The target is a nuclear transport factor 2 family protein from Bacteroidota.

Target sequence: MTDNEIKEQLDGMLTMVHNGEILEAIDKYYHDELVTQEGVNGEPLVGGKKAYLEGYKEFLENMSRVTTFKGTPGLTGVNVSTIGWELDFDNKLPQWGTVNFNELAVQEWKDGKIYRETYFYKPE

Starting nanobody, numbered sequentially along the chain: QVQLVESGGGLVQPGGSLRLSCAASGFTVGDYSLAWFRQAPGKEREGVSWLQRFNYRRTYVDSVKDRFTISRHNANNTVYLQMNMLKPEDTAIYYCAAYNSRFIGASDESFDYWGQGTQVTVSS

Predicted structure:
């Protein structure tokens, strides 16, 4: 995919996310064989898009108040893109508390879909 | 074939310490969110400590906070629970569990893999 084609796909995806259609956006724009990774030294998530959706569904269900859930598109290239994510939310369980973080997601595209997503953030 | 095997349980006096180990095979502990659960006689199984894949965030129930420490050691594919200042109410079967997600599942229904458990007995 060209960088312009990827920009259009990302804009569509982020519009869905910002409208609260997060699981629908993942289902539409992510590859069935999705691979995710925490930084360059992390291990990929086993189970592809299906496992990712199940985990994300529970993640969203455990939120009690969402102050920020925002994605900002970054640089794009041939089969590559970035999103800056800003999250600030409360969890339902008291011991989980309030969580806020910023992360950079780097995406690789295959077959018109996000095939690999790698996350970078400040370690705690 | 996925397997989790706990060890390190036993009989200990109040105020004593134990370190539980959970050896994993068939998957890499770094790919998973990890937890320790316990079940006392006549009670429901409860989560004790969690280690998220995301940012390696550690969380504990209040009753064990500052006494228990969850950790992992990627080189030997093992999860640990260091238990200090043990009390009779810590007597239980302890289970390690793994969840295939960046983010932790709070309930035991979320966890994909379970060990068979190891008995910890704190005699008064």
């Amino acid at each position: 995919m060209t960088d312009n084609e990827i920009k259009e796909q990302l804009d569509g995806m982020l519009t869905m996310v910002h409208n609260g259609e997060i699981l629908e956006a993942i289902d539409k724009y992510y590859h069935d064989e999705l691979v995710t990774q925490e930084g360059v030294n992390g291990e990929p998530l086993v189970g592809g898009k299906k496992a990712y959706l199940e985990g994300y569904k529970e993640f969203l269900e455990n939120m009690s108040r969402v102050t920020t859930f925002k994605g900002t598109p970054g640089l794009t290239g041939v089969n590559v893109s970035t999103i800056g994510w800003e999250l600030d939310f409360d969890n339902k369980l008291p011991q989980w508390g309030t969580v806020n973080f910023n992360e950079l997601a780097v995406q690789e595209w295959k077959d018109g879909k996000i095939y690999r997503e790698t996350y970078f953030y400040k370690p705690e | 074939q996925v397997q989790l095997v706990e060890s390190g349980g036993g009989l200990v006096q109040p105020g004593g310490s134990l370190r539980l180990s959970c050896a994993a095979s068939g998957f890499t502990v770094g790919d998973y969110s990890l937890a320790w659960f316990r079940q006392a006689p006549g009670k429901e199984r409860e989560g004790v400590s969690w280690l998220q894949r995301f940012n390696y965030r550690r969380t504990y129930v209040d009753s064990v906070k500052d006494r228990f420490t969850i950790s992992r050691h990627n080189a030997n594919n093992t999860v640990y629970l260091q238990m200090n200042m043990l009390k009779p109410e810590d007597t239980a079967i302890y289970y390690c569990a793994a969840y295939n997600s960046r983010f932790i599942g709070a309930s035991d229904e979320s966890f994909d893999y379970w060990g068979q458990g190891t008995q910890v007995t704190v005699s008064s």

All structures and effects on binding described here are computational predictions, not measurements.

## Variant 1: T28S

T28S, in the binder's CDR1, leaves predicted binding unchanged. Threonine rests against target E43, and serine, a methyl group smaller, only grazes it. Binder R57 gains a salt bridge to target E124, but with no net benefit the starting design remains the parent sequence.

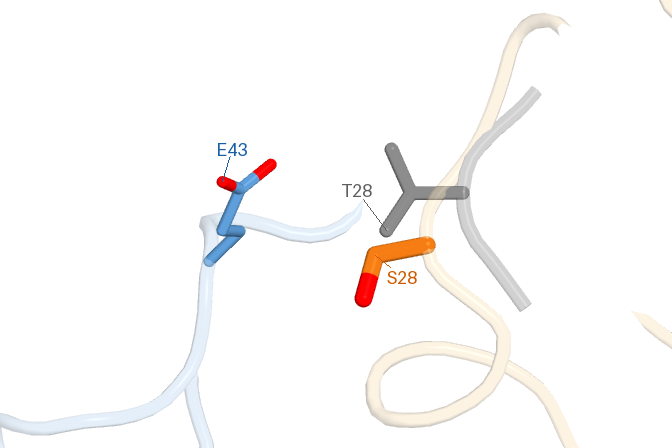
T28S near target E43, with the old side chain in gray, the new one in orange and target residues in blue. Only one of the repeated predictions is pictured each time, with dashes for its possible hydrogen bonds; a bond that most other predictions lack is treated as absent in the text.

## Variant 2: F54L

The CDR2 mutation F54L scores level with the parent sequence and is not kept. Leucine lies against target F101 and Y121 just as phenylalanine does, which suggests that this aromatic patch accepts a hydrophobic partner without a ring.

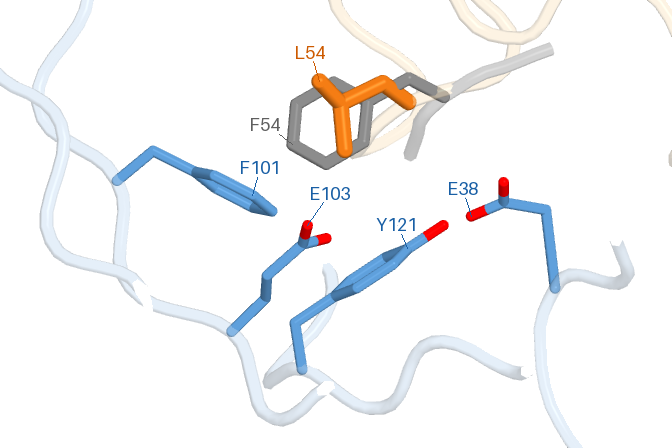
F54L with target E38, F101, E103 and Y121.

## Variant 3: D31S

D31S, in CDR1, is favored by the calculation. Aspartate sits against target E43, putting like charges together, whereas serine hydrogen bonds to the backbone of target P44. Relief of repulsion and the new bond may both help. Farther away, binder Y99 gains contact with target E58, and binder A106 with target L93. This variant becomes the parent sequence.

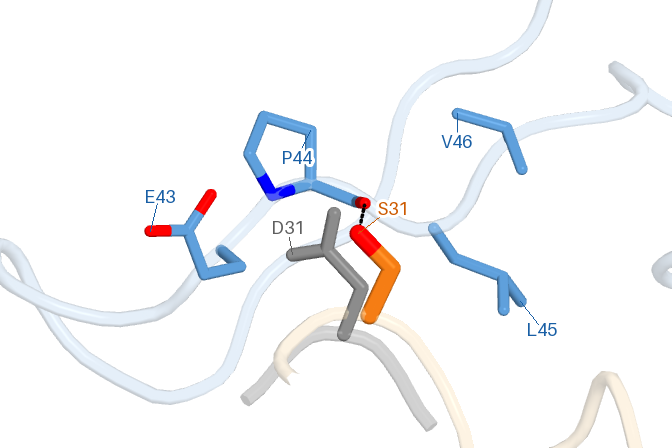
D31S with target E43, P44, L45 and V46.

## Variant 4: F54L with S31 in place

On the new parent sequence, F54L again makes no difference to predicted binding. Leucine preserves the contacts with target F101 and Y121, while neighboring binder N55 loses touch with target P123. The repeat supports the idea that either hydrophobic residue serves here. F54 stays.

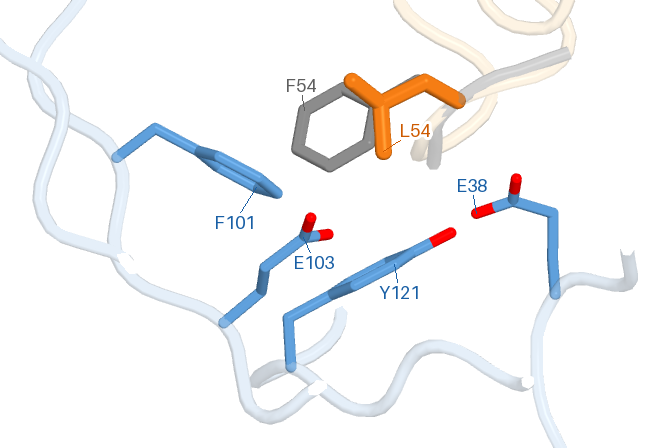
F54L on the S31 background, with target E38, F101, E103 and Y121.

## Variant 5: R53Q

With R53Q in CDR2, predicted binding is unchanged. Arginine hydrogen bonds to the side chain and backbone of target T36 and the backbone of E43, and lies along target E38 and L45. Glutamine only brushes target E38, E43 and Y121. The contacts do not explain why giving up so much costs so little. The mutation is dropped.

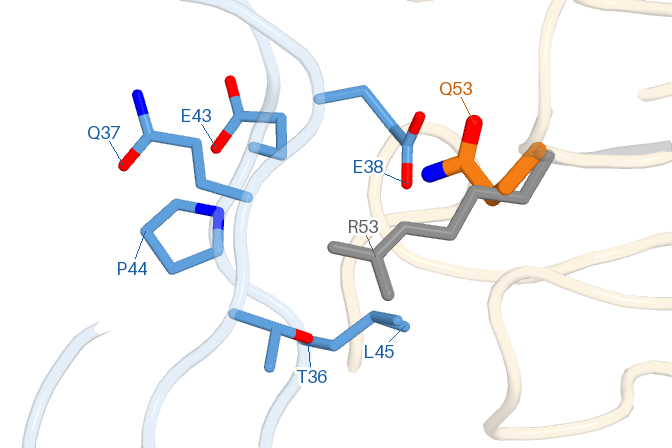
R53Q with target T36, E38, E43 and L45.

## Variant 6: N100Q

N100Q, in CDR3, scores about the same as the parent sequence and is set aside. Both amides contact target L45, but the longer glutamine lacks asparagine's hydrogen bond to the backbone of target V46. That bond appears to be dispensable.

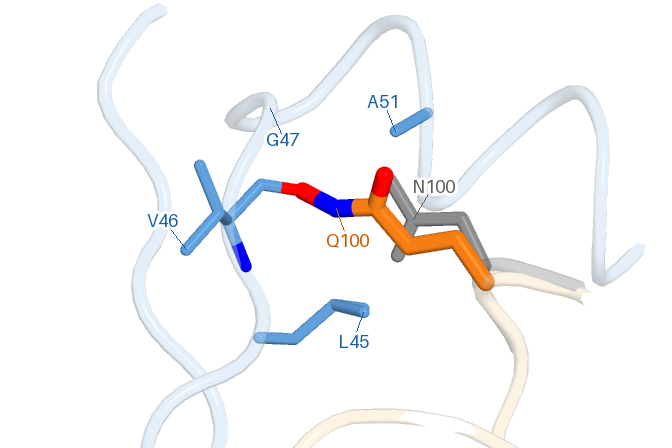
N100Q with target L45, V46, G47 and A51.

## Variant 7: Y56W

The calculation is indifferent to Y56W in the binder's CDR2. Neither tyrosine nor tryptophan makes a lasting contact with the target, so the larger ring adds no interface. Binder R53 loses its hydrogen bond to the side chain of target T36 without evident cost. Tyrosine is retained.

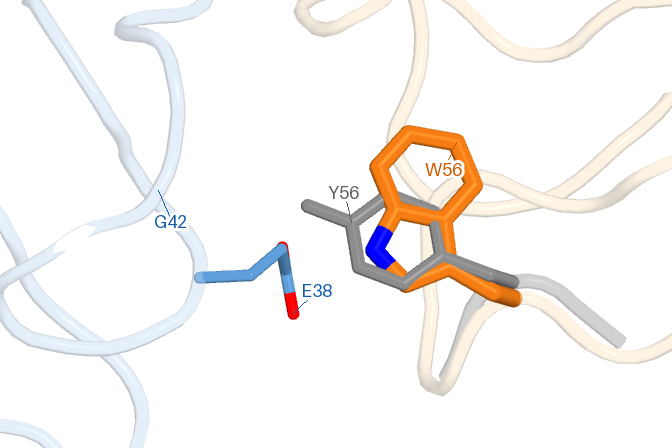
Binder mutation Y56W with target E38 and G42.

## Variant 8: E109D

Predicted binding holds steady with E109D in CDR3. The mutation shortens the side chain and keeps its charge, and neither residue engages the target, so a neutral result is unsurprising. The parent sequence stays as it is.

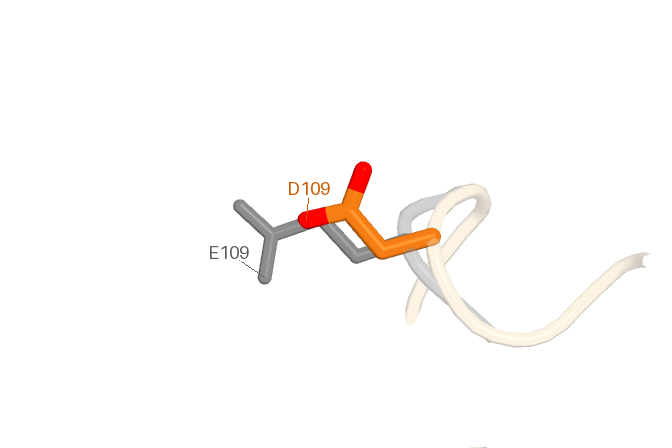
E109D, with no target residue close enough to be drawn.

## Variant 9: Y56S

Y56S is neither favored nor disfavored, and is not carried forward. Serine, like the tyrosine it replaces, has no persistent partner on the target. With both a larger and a much smaller residue tolerated, binder position 56 seems to contribute little to the interface.

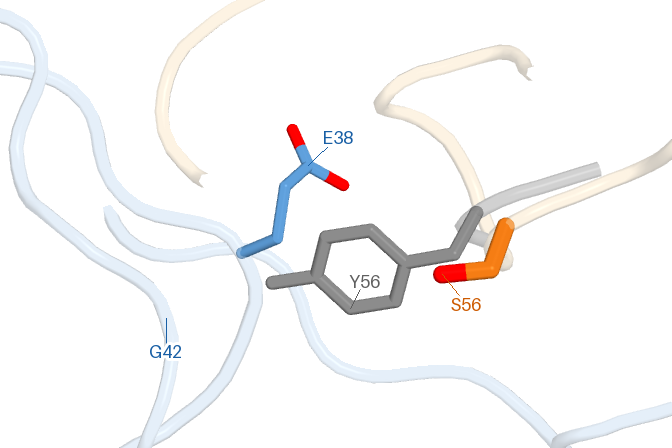
Binder mutation Y56S with target E38 and G42.

## Variant 10: R53W

R53W scores below the parent sequence. Tryptophan gives up arginine's contacts with target T36, E38, E43 and L45 and leans on target Y121 instead. The binder settles into a different position, in which its F54 and N55 lose interactions with Y121 and its S31 loses the bond to target P44.

Since glutamine is tolerated here, losing arginine cannot be the whole explanation. More likely, the bulky, rigid ring fits poorly and displaces its neighbors. R53 is kept.

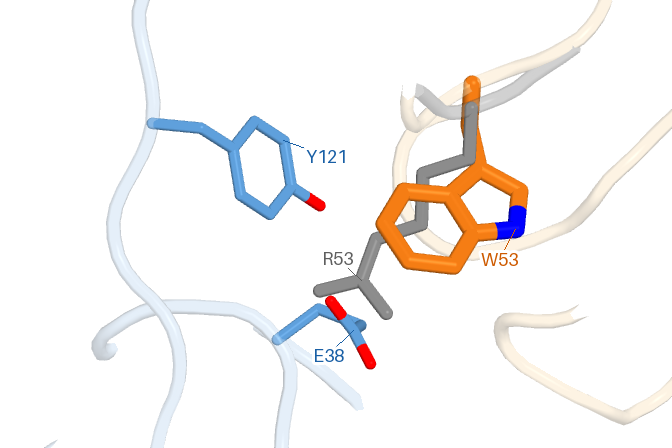
R53W with target E38 and Y121, the old binder overlaid on the new pose.

## Variant 11: Q52K

Predicted binding is reduced by Q52K in CDR2. Glutamine lies against target W96, whereas lysine finds no stable contact. Binder F103 also loses contact with target F101. A neutral amide may sit more comfortably beside this aromatic surface than a charged amine that prefers water. The mutation is discarded.

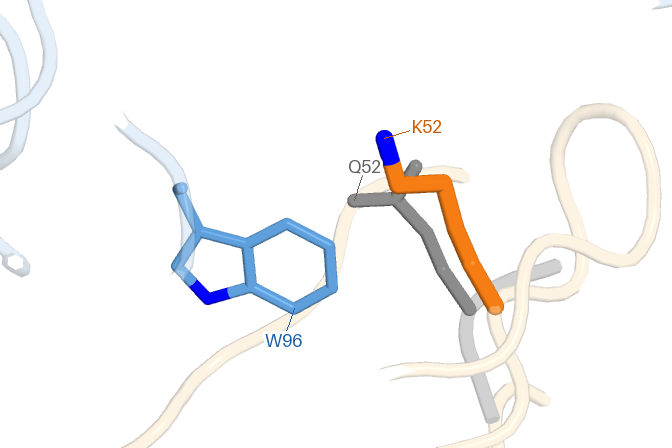
Q52K with target W96.

## Variant 12: F103S

F103S, in CDR3, is strongly disfavored by the calculation. Phenylalanine nestles against target F59 and F101, while serine reaches neither and touches target G55 instead. Hydrogen bonds from binder S31 to target P44 and from binder R53 to target T36 also disappear. The ring probably acts as a hydrophobic anchor that a small polar residue cannot replace, and F103 stays.

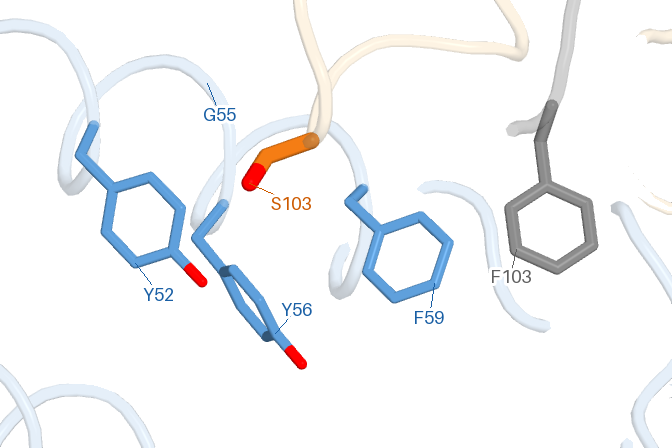
F103S with target Y52, G55, Y56 and F59, the old binder overlaid on the new pose.

## Variant 13: Y99S

The CDR3 mutation Y99S scores far below the parent sequence and is not kept. Tyrosine hydrogen bonds to the backbone of target G55 and lies against target E58, whereas serine makes no lasting contact. Binder S31 and N100 also lose their bonds to the backbone of target P44 and V46, so the effect spreads beyond the mutated site.

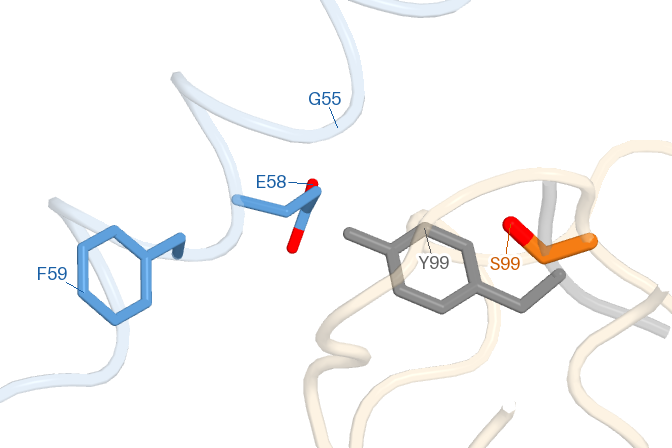
Y99S with target G55, E58 and F59.

## Variant 14: Y99P

Y99P leaves predicted binding about where it was. Proline also gives up the contacts with target G55 and E58, but the binder repositions. Its T28 now hydrogen bonds to target E43 and its Y32 meets target L45, while its S31 and R53 lose bonds to target P44 and T36.

Loss of the tyrosine contacts therefore cannot by itself explain the serine result. Proline may restrain the loop in a way serine cannot, or the new contacts may compensate. The parent sequence keeps Y99.

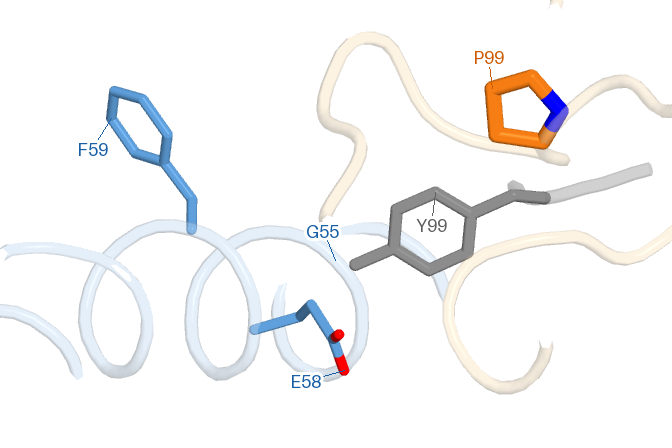
Y99P with target G55, E58 and F59.

## Variant 15: N100R

Predicted binding is improved by N100R. Asparagine touches target L45 and bonds to the backbone of V46. Arginine keeps the L45 contact, extends across target G47 and A51, and bonds to the backbone of G47. Binder Y32 also gains contact with target L45, and binder I104 with target E58 and F59, while binder Y99 lets go of target G55 and E58.

Glutamine brings no gain at this position, so arginine's greater reach probably matters; no salt bridge is seen for it. The mutation joins D31S in the parent sequence.

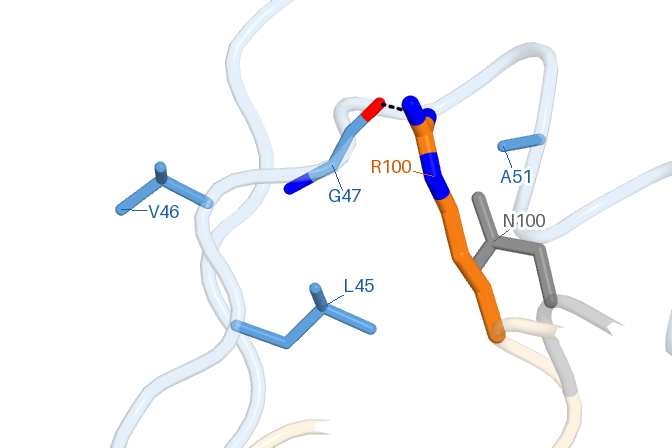
N100R with target L45, V46, G47 and A51.

## Variant 16: S107L

The calculation disfavors S107L in CDR3. The binder's backbone here hydrogen bonds to target E58 with either residue, and leucine adds side-chain contact with E58. However, binder I104 loses contact with E58, binder W50 with target Q95, and binder Q52 with target W96. A bulky hydrophobic group beside this acidic residue may unsettle the surrounding fit. S107 is retained.

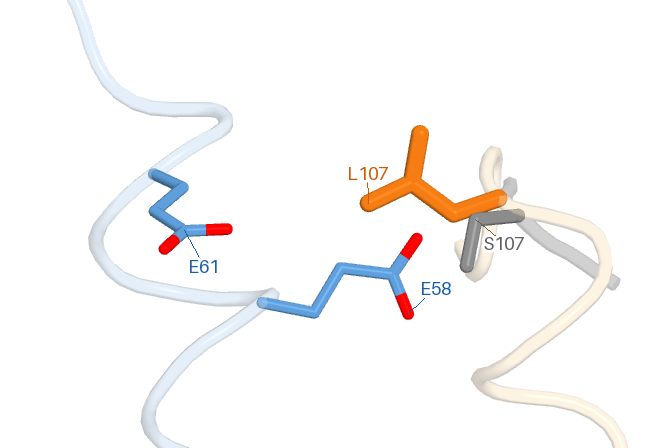
S107L with target E58 and E61.

## The resulting design

The best design carries D31S and N100R. It scores far above the starting nanobody, and its interface is predicted with confidence.

Final sequence: QVQLVESGGGLVQPGGSLRLSCAASGFTVGSYSLAWFRQAPGKEREGVSWLQRFNYRRTYVDSVKDRFTISRHNANNTVYLQMNMLKPEDTAIYYCAAYRSRFIGASDESFDYWGQGTQVTVSS

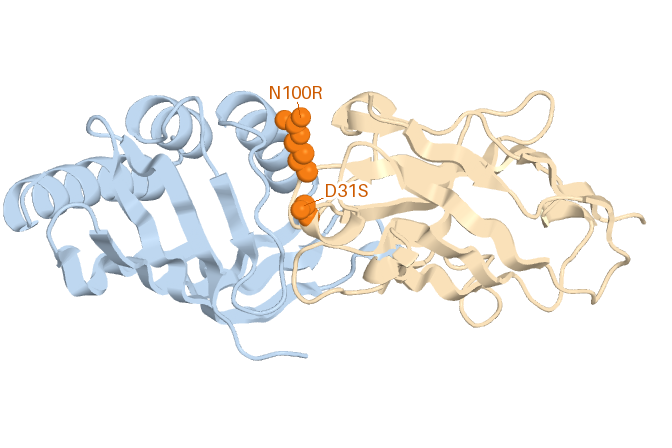
The final complex, with the target in pale blue, the binder in pale orange and the side chains of D31S and N100R as orange spheres.

## What the predictions favor

The predictions favor hydrophobic cover for the target's aromatic residues. Binder F103, against target F59 and F101, is the clearest case, while position 54 can meet target F101 and Y121 with phenylalanine or leucine. Target W96 is covered by binder W50, Q52, T59 and I104, with glutamine preferred to lysine at 52.

Along the target stretch from E43 to A51, the preference is for side chains that can hydrogen bond to the backbone: a small, neutral serine at binder position 31 and a long arginine at 100. Binder R102 forms salt bridges with target E38 and E103, binder N55 bonds to target Y121 and E124, and binder A106, S107 and S110 bond to target E58. Of these last five positions only 107 is tested, so the importance of the others is inferred from the model alone.

The calculation argues against an acid at binder position 31, tryptophan at 53, lysine at 52, leucine at 107, and especially serine at 99 or 103. The mutations tried at 28, 56 and 109 make little difference. Contacts alone are an imperfect guide, since R53Q sheds hydrogen bonds at no predicted cost and S107L adds a local contact yet scores lower.